How does an antibody grip a surface where charged and greasy side chains sit side by side? The target, a HalOD1 output domain-containing protein from Haloarculaceae, poses this problem across its strands, a helix and nearby loops. Covering nonpolar patches is generally favorable, but burying a charge without a partner is costly.

Target sequence: MADEGTVTHAVVSAVARAEGVDPTDVEPPLSESVDTEALERLFRDTRGHVTFEYKEYVVTVSSDGDVALEPLVT

Starting antibody Fv: VH: QVQLVQSGAEVKKPGASVKVSCKASGYTSIFSYIHWVRQAPGQGLEWMGWISLFRGITNYTQMFQGRVTMTRDTSISTAYMEVSRLRSDDTAVYYCARQPSIFFFPFDLQVWGKGTTVTVSS VL: QSALTQPPSASGSPGQSVTISCTGTSSDVGGFDSVSWYQQHPGKAPKLMIYEVSKRPSGVPDRFSGSKSGNTASLTVSGLQAEDEADYYCSSGARNFTLVFGGGTKLTVL

In silico complex, binder last:
């Protein structure tokens, strides 16, 4: 079985909370908006954060595992 | 560990503006969100909005759109909330609050400032 | 816009249990697992007692419990003590990353 990465799970879980749904019901999959394998490898032994768009959100993920969601429009 | 220190009480006349500060002391994540909540004398809590410290993005309750401005200065870990065109019914204690959770939503406001009393009278 | 509906007051004797209700809509309480409960003593800032419907922050005793059914959330305080006398507010997340509070309930310990 394929494992879901810790960053991918954190992002999908944050979106599920924002939408009031189960993580398995979040659509479309995160992989349609960002290369999830690259996202999981991005930090390795480095520090930083990356910001990208997913659904109606602006998503920021840090090397510390923090996930922030903000509305895509202001 | 984290504390929110708010500016002192303010007395204003109707039509003026007030700007309240909220300084975070201790460790602060770049993903911190500061919420502003007010409480009129003898009344309940009323959510006004939030600001993201990282991006400066704001979200205001509909009742305050056009009258409230939230800003921040990340160099001193401080958020600001300004209410313009003050009315007597804006008299309240204004709280800042933040969540220590790394998840943005749902909002669990665990850390609160002590409040800033704003009195609007002629 | 609309506050969540709480009873204006509740009371109980020391050692009893009291339940405070918080009623919203499918757009807030019913639509999200985001109900929180805050305790506020006179002159003090609110203190978070329950989050995500039923979770307790560290340091909050287990005699405080939360639940929800449909559009109504409940805070139950068992084993009432004098220090539980305070105002209690529920809150819920809502669409568009907003938050709404209930009107508050004054709990008296007789």
């Amino acid at each position: 079985m394929a494992d879901e990465g810790t960053v991918t799970h954190a992002v999908v879980s944050a979106v599920a909370r924002a939408e009031g749904v189960d993580p398995t019901d979040v659509e479309p999959p995160l992989s349609e908006s960002v290369d999830t394998e690259a996202l999981e490898r991005l930090f390795r032994d480095t520090r930083g954060h990356v910001t990208f768009e997913y659904k109606e959100y602006v998503v920021t993920v840090s090397s510390d595992g923090d996930v922030a969601l903000e509305p895509l429009v202001t | 560990q984290v504390q929110l220190v708010q500016s002192g009480a303010e007395v204003k006349k109707p039509g003026a503006s007030v700007k309240v500060s909220c300084k975070a002391s201790g460790y602060t994540s770049i993903f911190s969100y500061i919420h502003w909540v007010r409480q009129a004398p003898g009344q309940g809590l009323e959510w006004m909005g939030w600001i993201s410290l990282f991006r400066g993005i704001t979200n205001y309750t509909q009742m305050f759109q056009g009258r409230v401005t939230m800003t921040r200065d990340t160099s001193i870990s401080t958020a600001y909330m300004e209410v313009s065109r003050l009315r007597s019914d804006d008299t309240a204690v204004y709280y800042c609050a933040r969540q220590p959770s790394i998840f943005f939503f749902p909002f669990d406001l665990q850390v609160w400032g002590k409040g800033t009393t704003v009195t609007v009278s002629s | 816009q609309s506050a969540l509906t709480q009873p204006p007051s509740a009371s109980g004797s020391p050692g009893q249990s009291v339940t405070i209700s918080c009623t919203g809509t499918s757009s807030d309480v019913g639509g999200f697992d985001s109900v929180s409960w805050y305790q506020q003593h006179p002159g003090k800032a609110p203190k978070l007692m329950i989050y995500e419907v039923s979770k307790r922050p560290s340091g909050v005793p287990d005699r405080f419990s939360g639940s929800k059914s449909g559009n109504t959330a409940s805070l139950t305080v068992s084993g009432l003590q004098a220090e539980d006398e305070a105002d209690y507010y529920c809150s819920s997340g809502a669409r568009n990353f907003t938050l709404v509070f209930g009107g508050g309930t004054k709990l008296t310990v007789l």

Structures and outcomes here are all computed, reflecting a model's assessment of binding rather than any measurement. Binder residues are marked HC (heavy chain) or LC (light chain), and unmarked residues are the target's. Numbering runs sequentially along each chain. Each step applies script-chosen edits to the running best, initially the starting design.

Step 1. HC R55 lies against V58 and forms a salt bridge with E70, while HC I102 touches D66. What do HC R55E and HC I102P do?

Prediction: The pair destabilizes the complex and is dropped. The variant cannot be placed reliably, so its contacts are unknown. A plausible cause is that attraction to E70 turns into repulsion, though neither edit is tested alone.

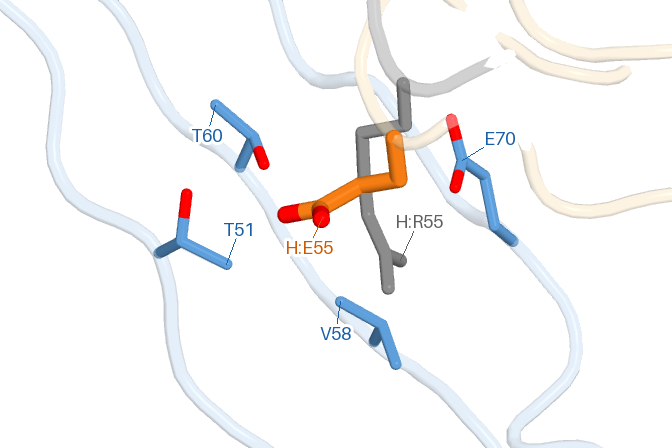
HC R55E, with the old side chain gray, the new one orange, and target residues T51, V58, T60 and E70 blue. Each close-up shows one of several predicted models, with close polar atoms joined by dashes; only those that persist from model to model count as bonds in the text.

Step 2. HC F31 covers T60, S62, D66 and A68, and LC F97 rests on Y57 and P71. How do HC F31V and LC F97N fare?

Prediction: A less stable complex is expected, so both rings stay. No dependable pose emerges, but the smaller side chains probably cover these patches less well.

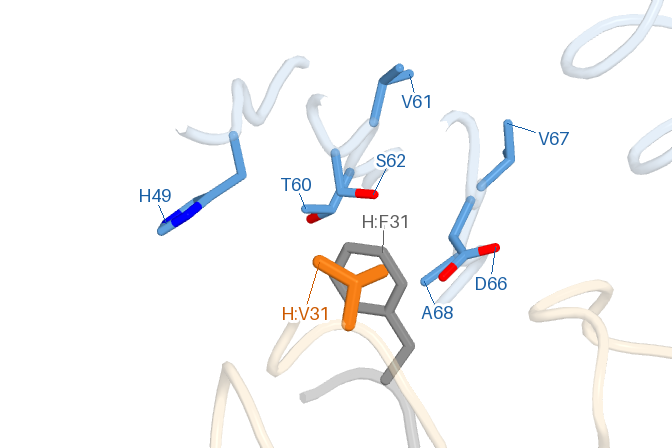
HC F31V beside H49, T60, S62, D66 and A68.

Step 3. In the third heavy-chain binding loop, HC F103 meets A14 and R17, and HC F104 meets L69. What follows from HC F103G and HC F104L?

Prediction: Stability is about the same, and the running best stands. HC G103 only grazes V67, A68 and L69, and HC L104 brushes L69. Neither ring seems essential in this design.

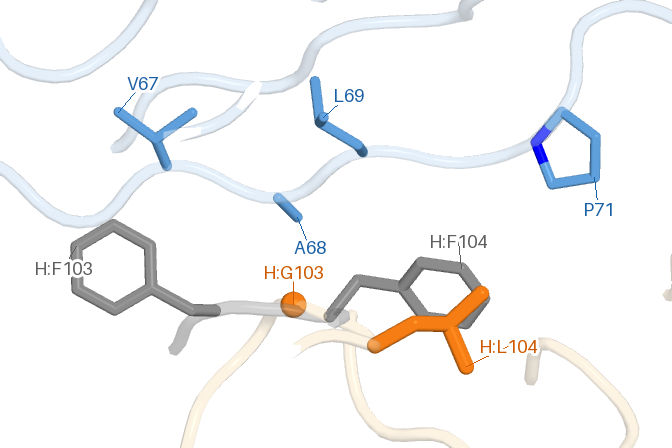
HC F103G and HC F104L near V67, A68, L69 and P71, with the old binder overlaid on the new pose.

Step 4. HC W50 sits on P71, while HC I102, HC F103 and HC F104 together reach D66, A14, R17 and L69. What about HC W50D, HC I102P, HC F103S and HC F104P?

Prediction: This set is expected to destabilize the complex and is discarded. Its pose is uncertain. Trading tryptophan for a charge may cost packing on P71, and the prolines may reshape the loop.

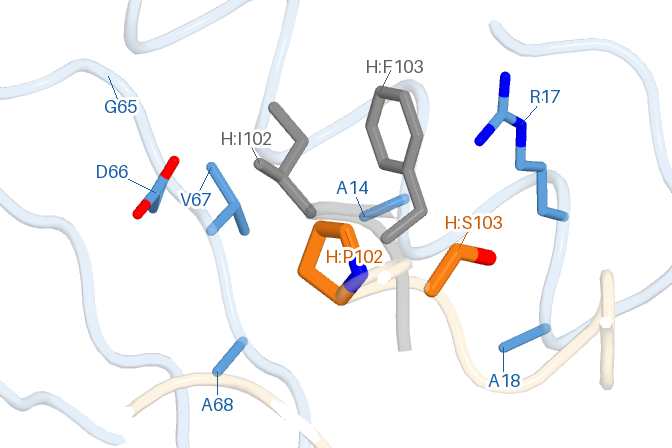
HC I102P and HC F103S near A14, R17 and D66, with the variant overlaid on the earlier pose.

Step 5. HC I57 hardly reaches E70, and HC I102 leans on D66. What happens with HC I57Y and HC I102R?

Prediction: Modelled stability is essentially unchanged, so neither is kept. HC Y57 lies against P71 and V73, and HC R102 hydrogen-bonds to the G65 backbone. HC W50 loses its contact with P71, perhaps cancelling those gains.

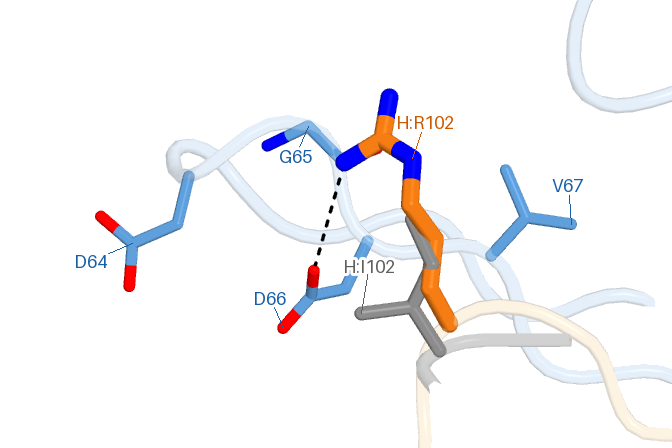
HC I102R alongside D64, G65, D66 and V67.

Step 6. HC F31 spans the strand surface around T60, and HC S52 hydrogen-bonds to E70. Where do HC F31N and HC S52E lead?

Prediction: They destabilize the complex and are set aside. There is no trustworthy pose, but a carboxylate replacing the hydroxyl could repel E70, and asparagine offers less packing surface than phenylalanine.

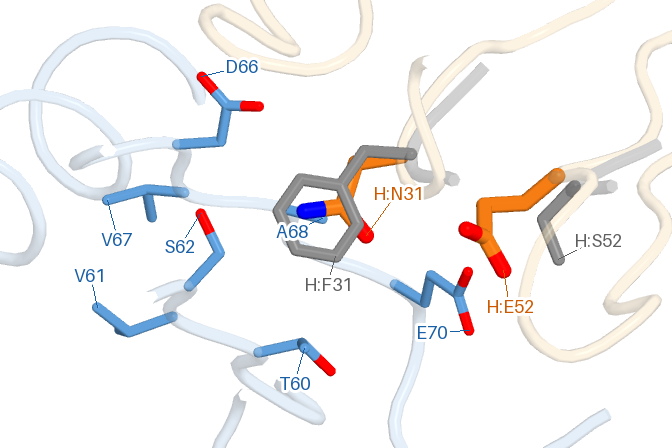
HC F31N and HC S52E near T60, S62, A68 and E70, with the variant overlaid on the earlier pose.

Step 7. HC S52 and HC R55 engage E70, HC F54 touches H49 and T60, and LC F32 covers E19 and G20. What comes of HC S52G, HC F54L, HC R55E and LC F32L?

Prediction: The complex is destabilized, its geometry is unresolved, and the starting design remains the running best. E70 presumably loses its polar partners and gains a like-charged neighbor, although the other edits could contribute.

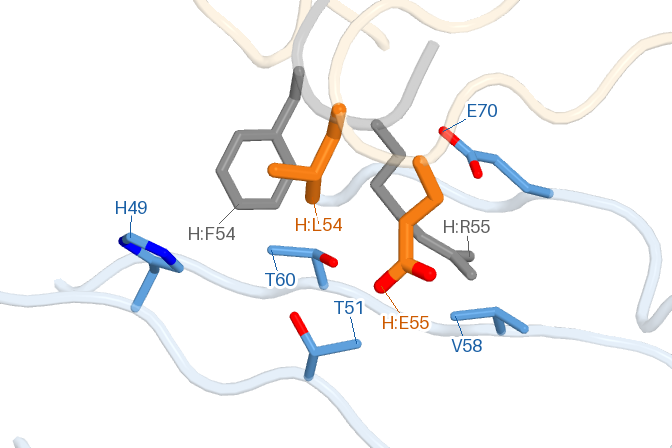
HC F54L and HC R55E facing H49, T51, V58, T60 and E70.

Step 8. HC F54 contacts H49 and T60, HC I57 skims E70, HC I102 meets D66, and LC A94 has no lasting target contact. What about HC F54L, HC I57L, HC I102P and LC A94G?

Prediction: Together they stabilize the complex, and all four enter the running best. HC L57 reaches P71 and T74, HC L54 retains T60, and HC P102 retains D66. LC G94 stays off the target, and HC F103 leaves A14. The new packing near the target's C-terminus may explain the gain, but no edit is isolated.

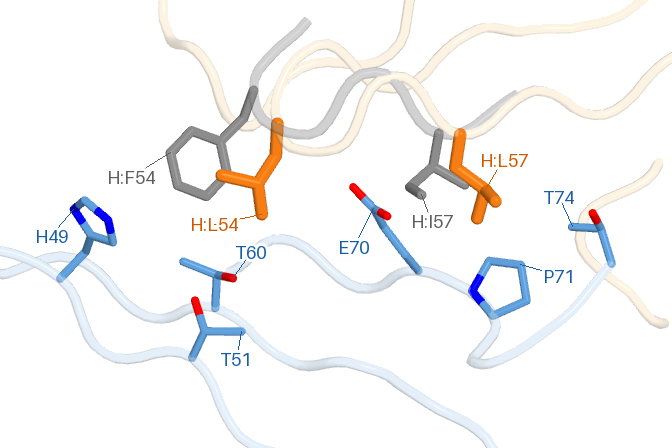
HC I57L and HC F54L with H49, T60, E70, P71 and T74.

Step 9. HC F31 now covers H49, T60, S62 and A68, and HC P102 touches D66. HC T58 and HC F103 just brush T74 and V67, respectively. How do HC F31Y, HC T58L, HC P102A and HC F103W fare?

Prediction: Computed stability falls, so none is retained. With no reliable pose, crowding by the larger aromatics or loosening of the loop is only a guess.

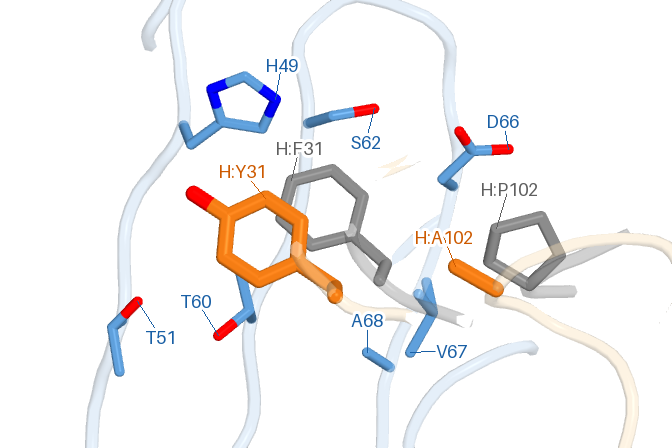
HC F31Y and HC P102A near H49, T60, S62, D66 and A68.

Step 10. HC T58 grazes T74, LC F32 covers E19 and G20, LC E52 pairs with R17, and LC F97 nestles among A18, Y57, L69 and P71. What do HC T58Y, LC F32S, LC E52Q and LC F97R do?

Prediction: They strongly destabilize the complex and are dropped. The new contacts cannot be established, but removing a salt bridge and aromatic packing while putting a charge into a nonpolar patch is probably costly.

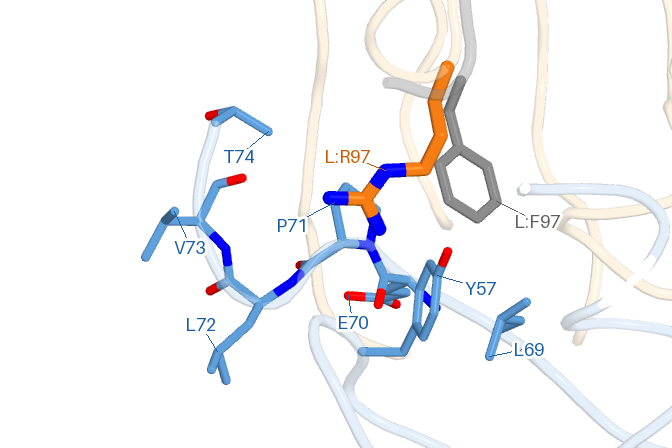
LC F97R near Y57, L69, E70 and P71, with the variant overlaid on the earlier pose.

Step 11. HC T58 makes glancing contact with T74, as LC S34 does with R17. What follows from HC T58L and LC S34V?

Prediction: The pair is expected to destabilize the complex, leaving the running best unchanged. Both edits remove hydroxyls, but the pose is uncertain and the faint original contacts do not explain the loss.

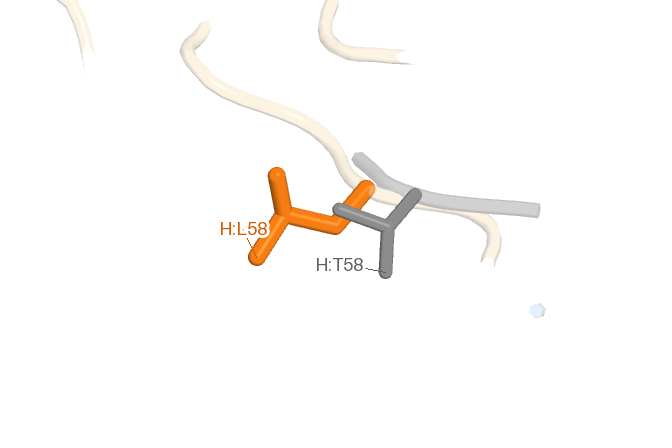
A close view of HC T58L.

Step 12. HC Y33 rests on E70 and hydrogen-bonds to the L69 backbone, while LC N96 has no consistent target partner. What happens with HC Y33F and LC N96G?

Prediction: The complex is greatly stabilized, and both edits join the running best. HC F33 gives up the hydrogen bond but lies against E70 and P71, and LC F97 gains contact with E70. LC G96 still has no steady partner. Better ring packing or glycine's backbone freedom could be responsible.

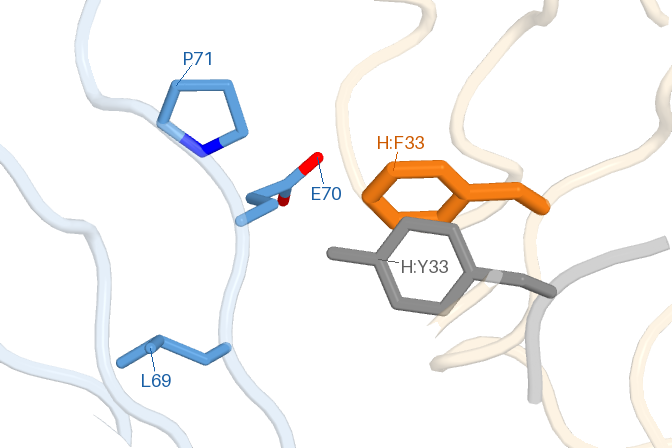
HC Y33F beside L69, E70 and P71.

Step 13. HC L57 sits against P71 and T74, and HC N59 also touches T74. Where do HC L57F and HC N59E lead?

Prediction: They sharply destabilize the complex and are discarded. The pose shifts, with HC F57 on E70 and P71 and HC E59 disengaged. HC F31 gains S62 and HC L54 gains T60, but HC W50 loses T74, and HC R55 loses its hydrogen bonds to the P71 and L72 backbone. Disruption along this C-terminal stretch probably outweighs the gains.

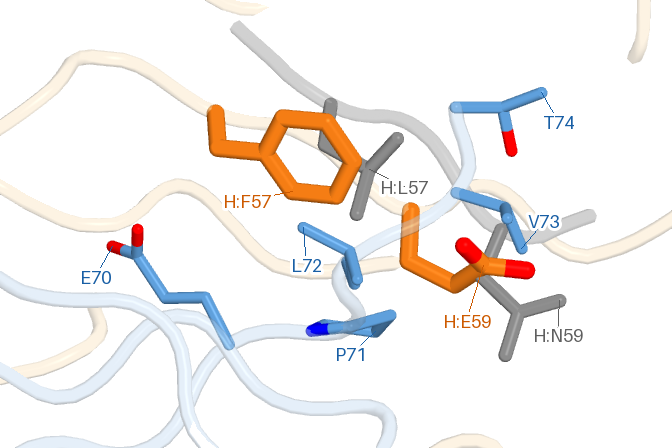
HC L57F and HC N59E along E70, P71, L72, V73 and T74.

Step 14. LC F32 covers E19 and G20, while LC F97 contacts A18, Y57, L69, E70 and P71. What about LC F32S and LC F97Y?

Prediction: Destabilization is expected, so both phenylalanines stay. LC S32 makes no lasting contact, and LC Y97 keeps only P71. Serine may be too short, and tyrosine's hydroxyl may fit poorly in this largely nonpolar patch.

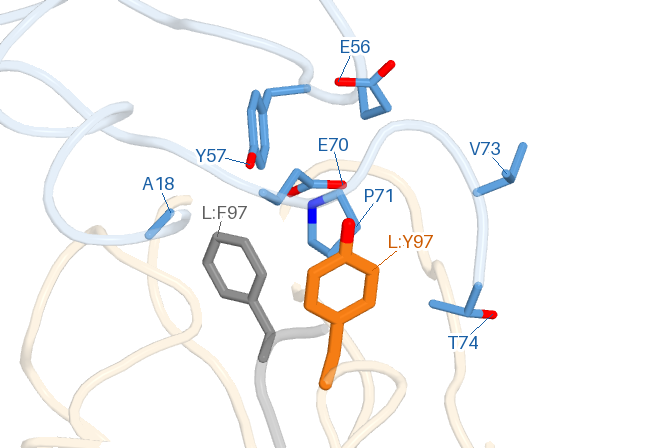
LC F97Y near A18, Y57, E70 and P71.

Step 15. Neither HC S32 nor HC F104 steadily touches the target in the running best. What comes of HC S32L and HC F104T?

Prediction: The pair stabilizes the complex and is carried forward, though neither new side chain engages the target. HC F103 gains T60, and LC F32 gains V21 and hydrogen-bonds through its backbone to R17. Packing is lost between HC F105 and A18, LC F32 and E19, and LC E52 and R17. The benefit looks indirect, perhaps arising from altered loop shape.

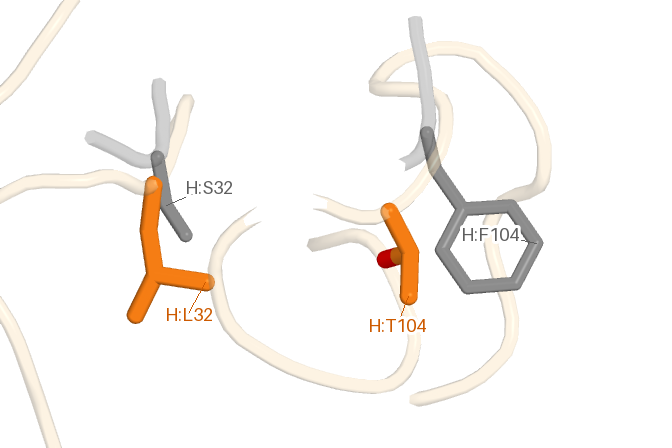
A close view of HC S32L and HC F104T.

That design is the best overall, predicted to form a far more stable complex than the start. It carries HC S32L, HC Y33F, HC F54L, HC I57L, HC I102P, HC F104T, LC A94G and LC N96G.

Final design: VH: QVQLVQSGAEVKKPGASVKVSCKASGYTSIFLFIHWVRQAPGQGLEWMGWISLLRGLTNYTQMFQGRVTMTRDTSISTAYMEVSRLRSDDTAVYYCARQPSPFTFPFDLQVWGKGTTVTVSS VL: QSALTQPPSASGSPGQSVTISCTGTSSDVGGFDSVSWYQQHPGKAPKLMIYEVSKRPSGVPDRFSGSKSGNTASLTVSGLQAEDEADYYCSSGGRGFTLVFGGGTKLTVL

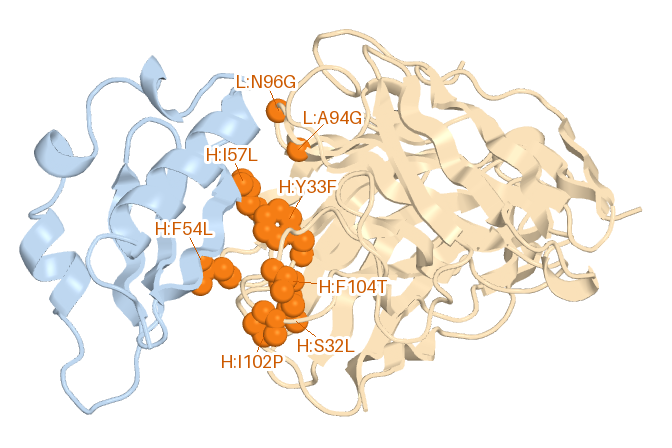
The whole final complex, with the target pale blue, the binder pale orange, and side chains that differ from the start as orange spheres.

What does this target want? Because edits came in groups, individual preferences are inferred. The predictions favor polar partners for its charges: a small hydrogen-bond donor at HC S52 and a positive side chain at HC R55 for E70, and an acid at LC E52 for R17.

Around these, they favor nonpolar cover. In the confidently modelled final interface, HC F31 and HC F103 lie on the strands around T60, HC F33 meets E70, and HC W50 and HC L57 hold P71 and T74. LC F32 covers the G20 loop, and LC F97 fills the patch among A18, Y57, L69 and P71. Loop positions off the interface also merit exploring.

The predictions argue against acids at HC 50, 52, 55 or 59, near the stretch from E70 to T74, against bulkier side chains at HC 58, and against smaller or more polar replacements for HC F31, LC F32 and LC F97.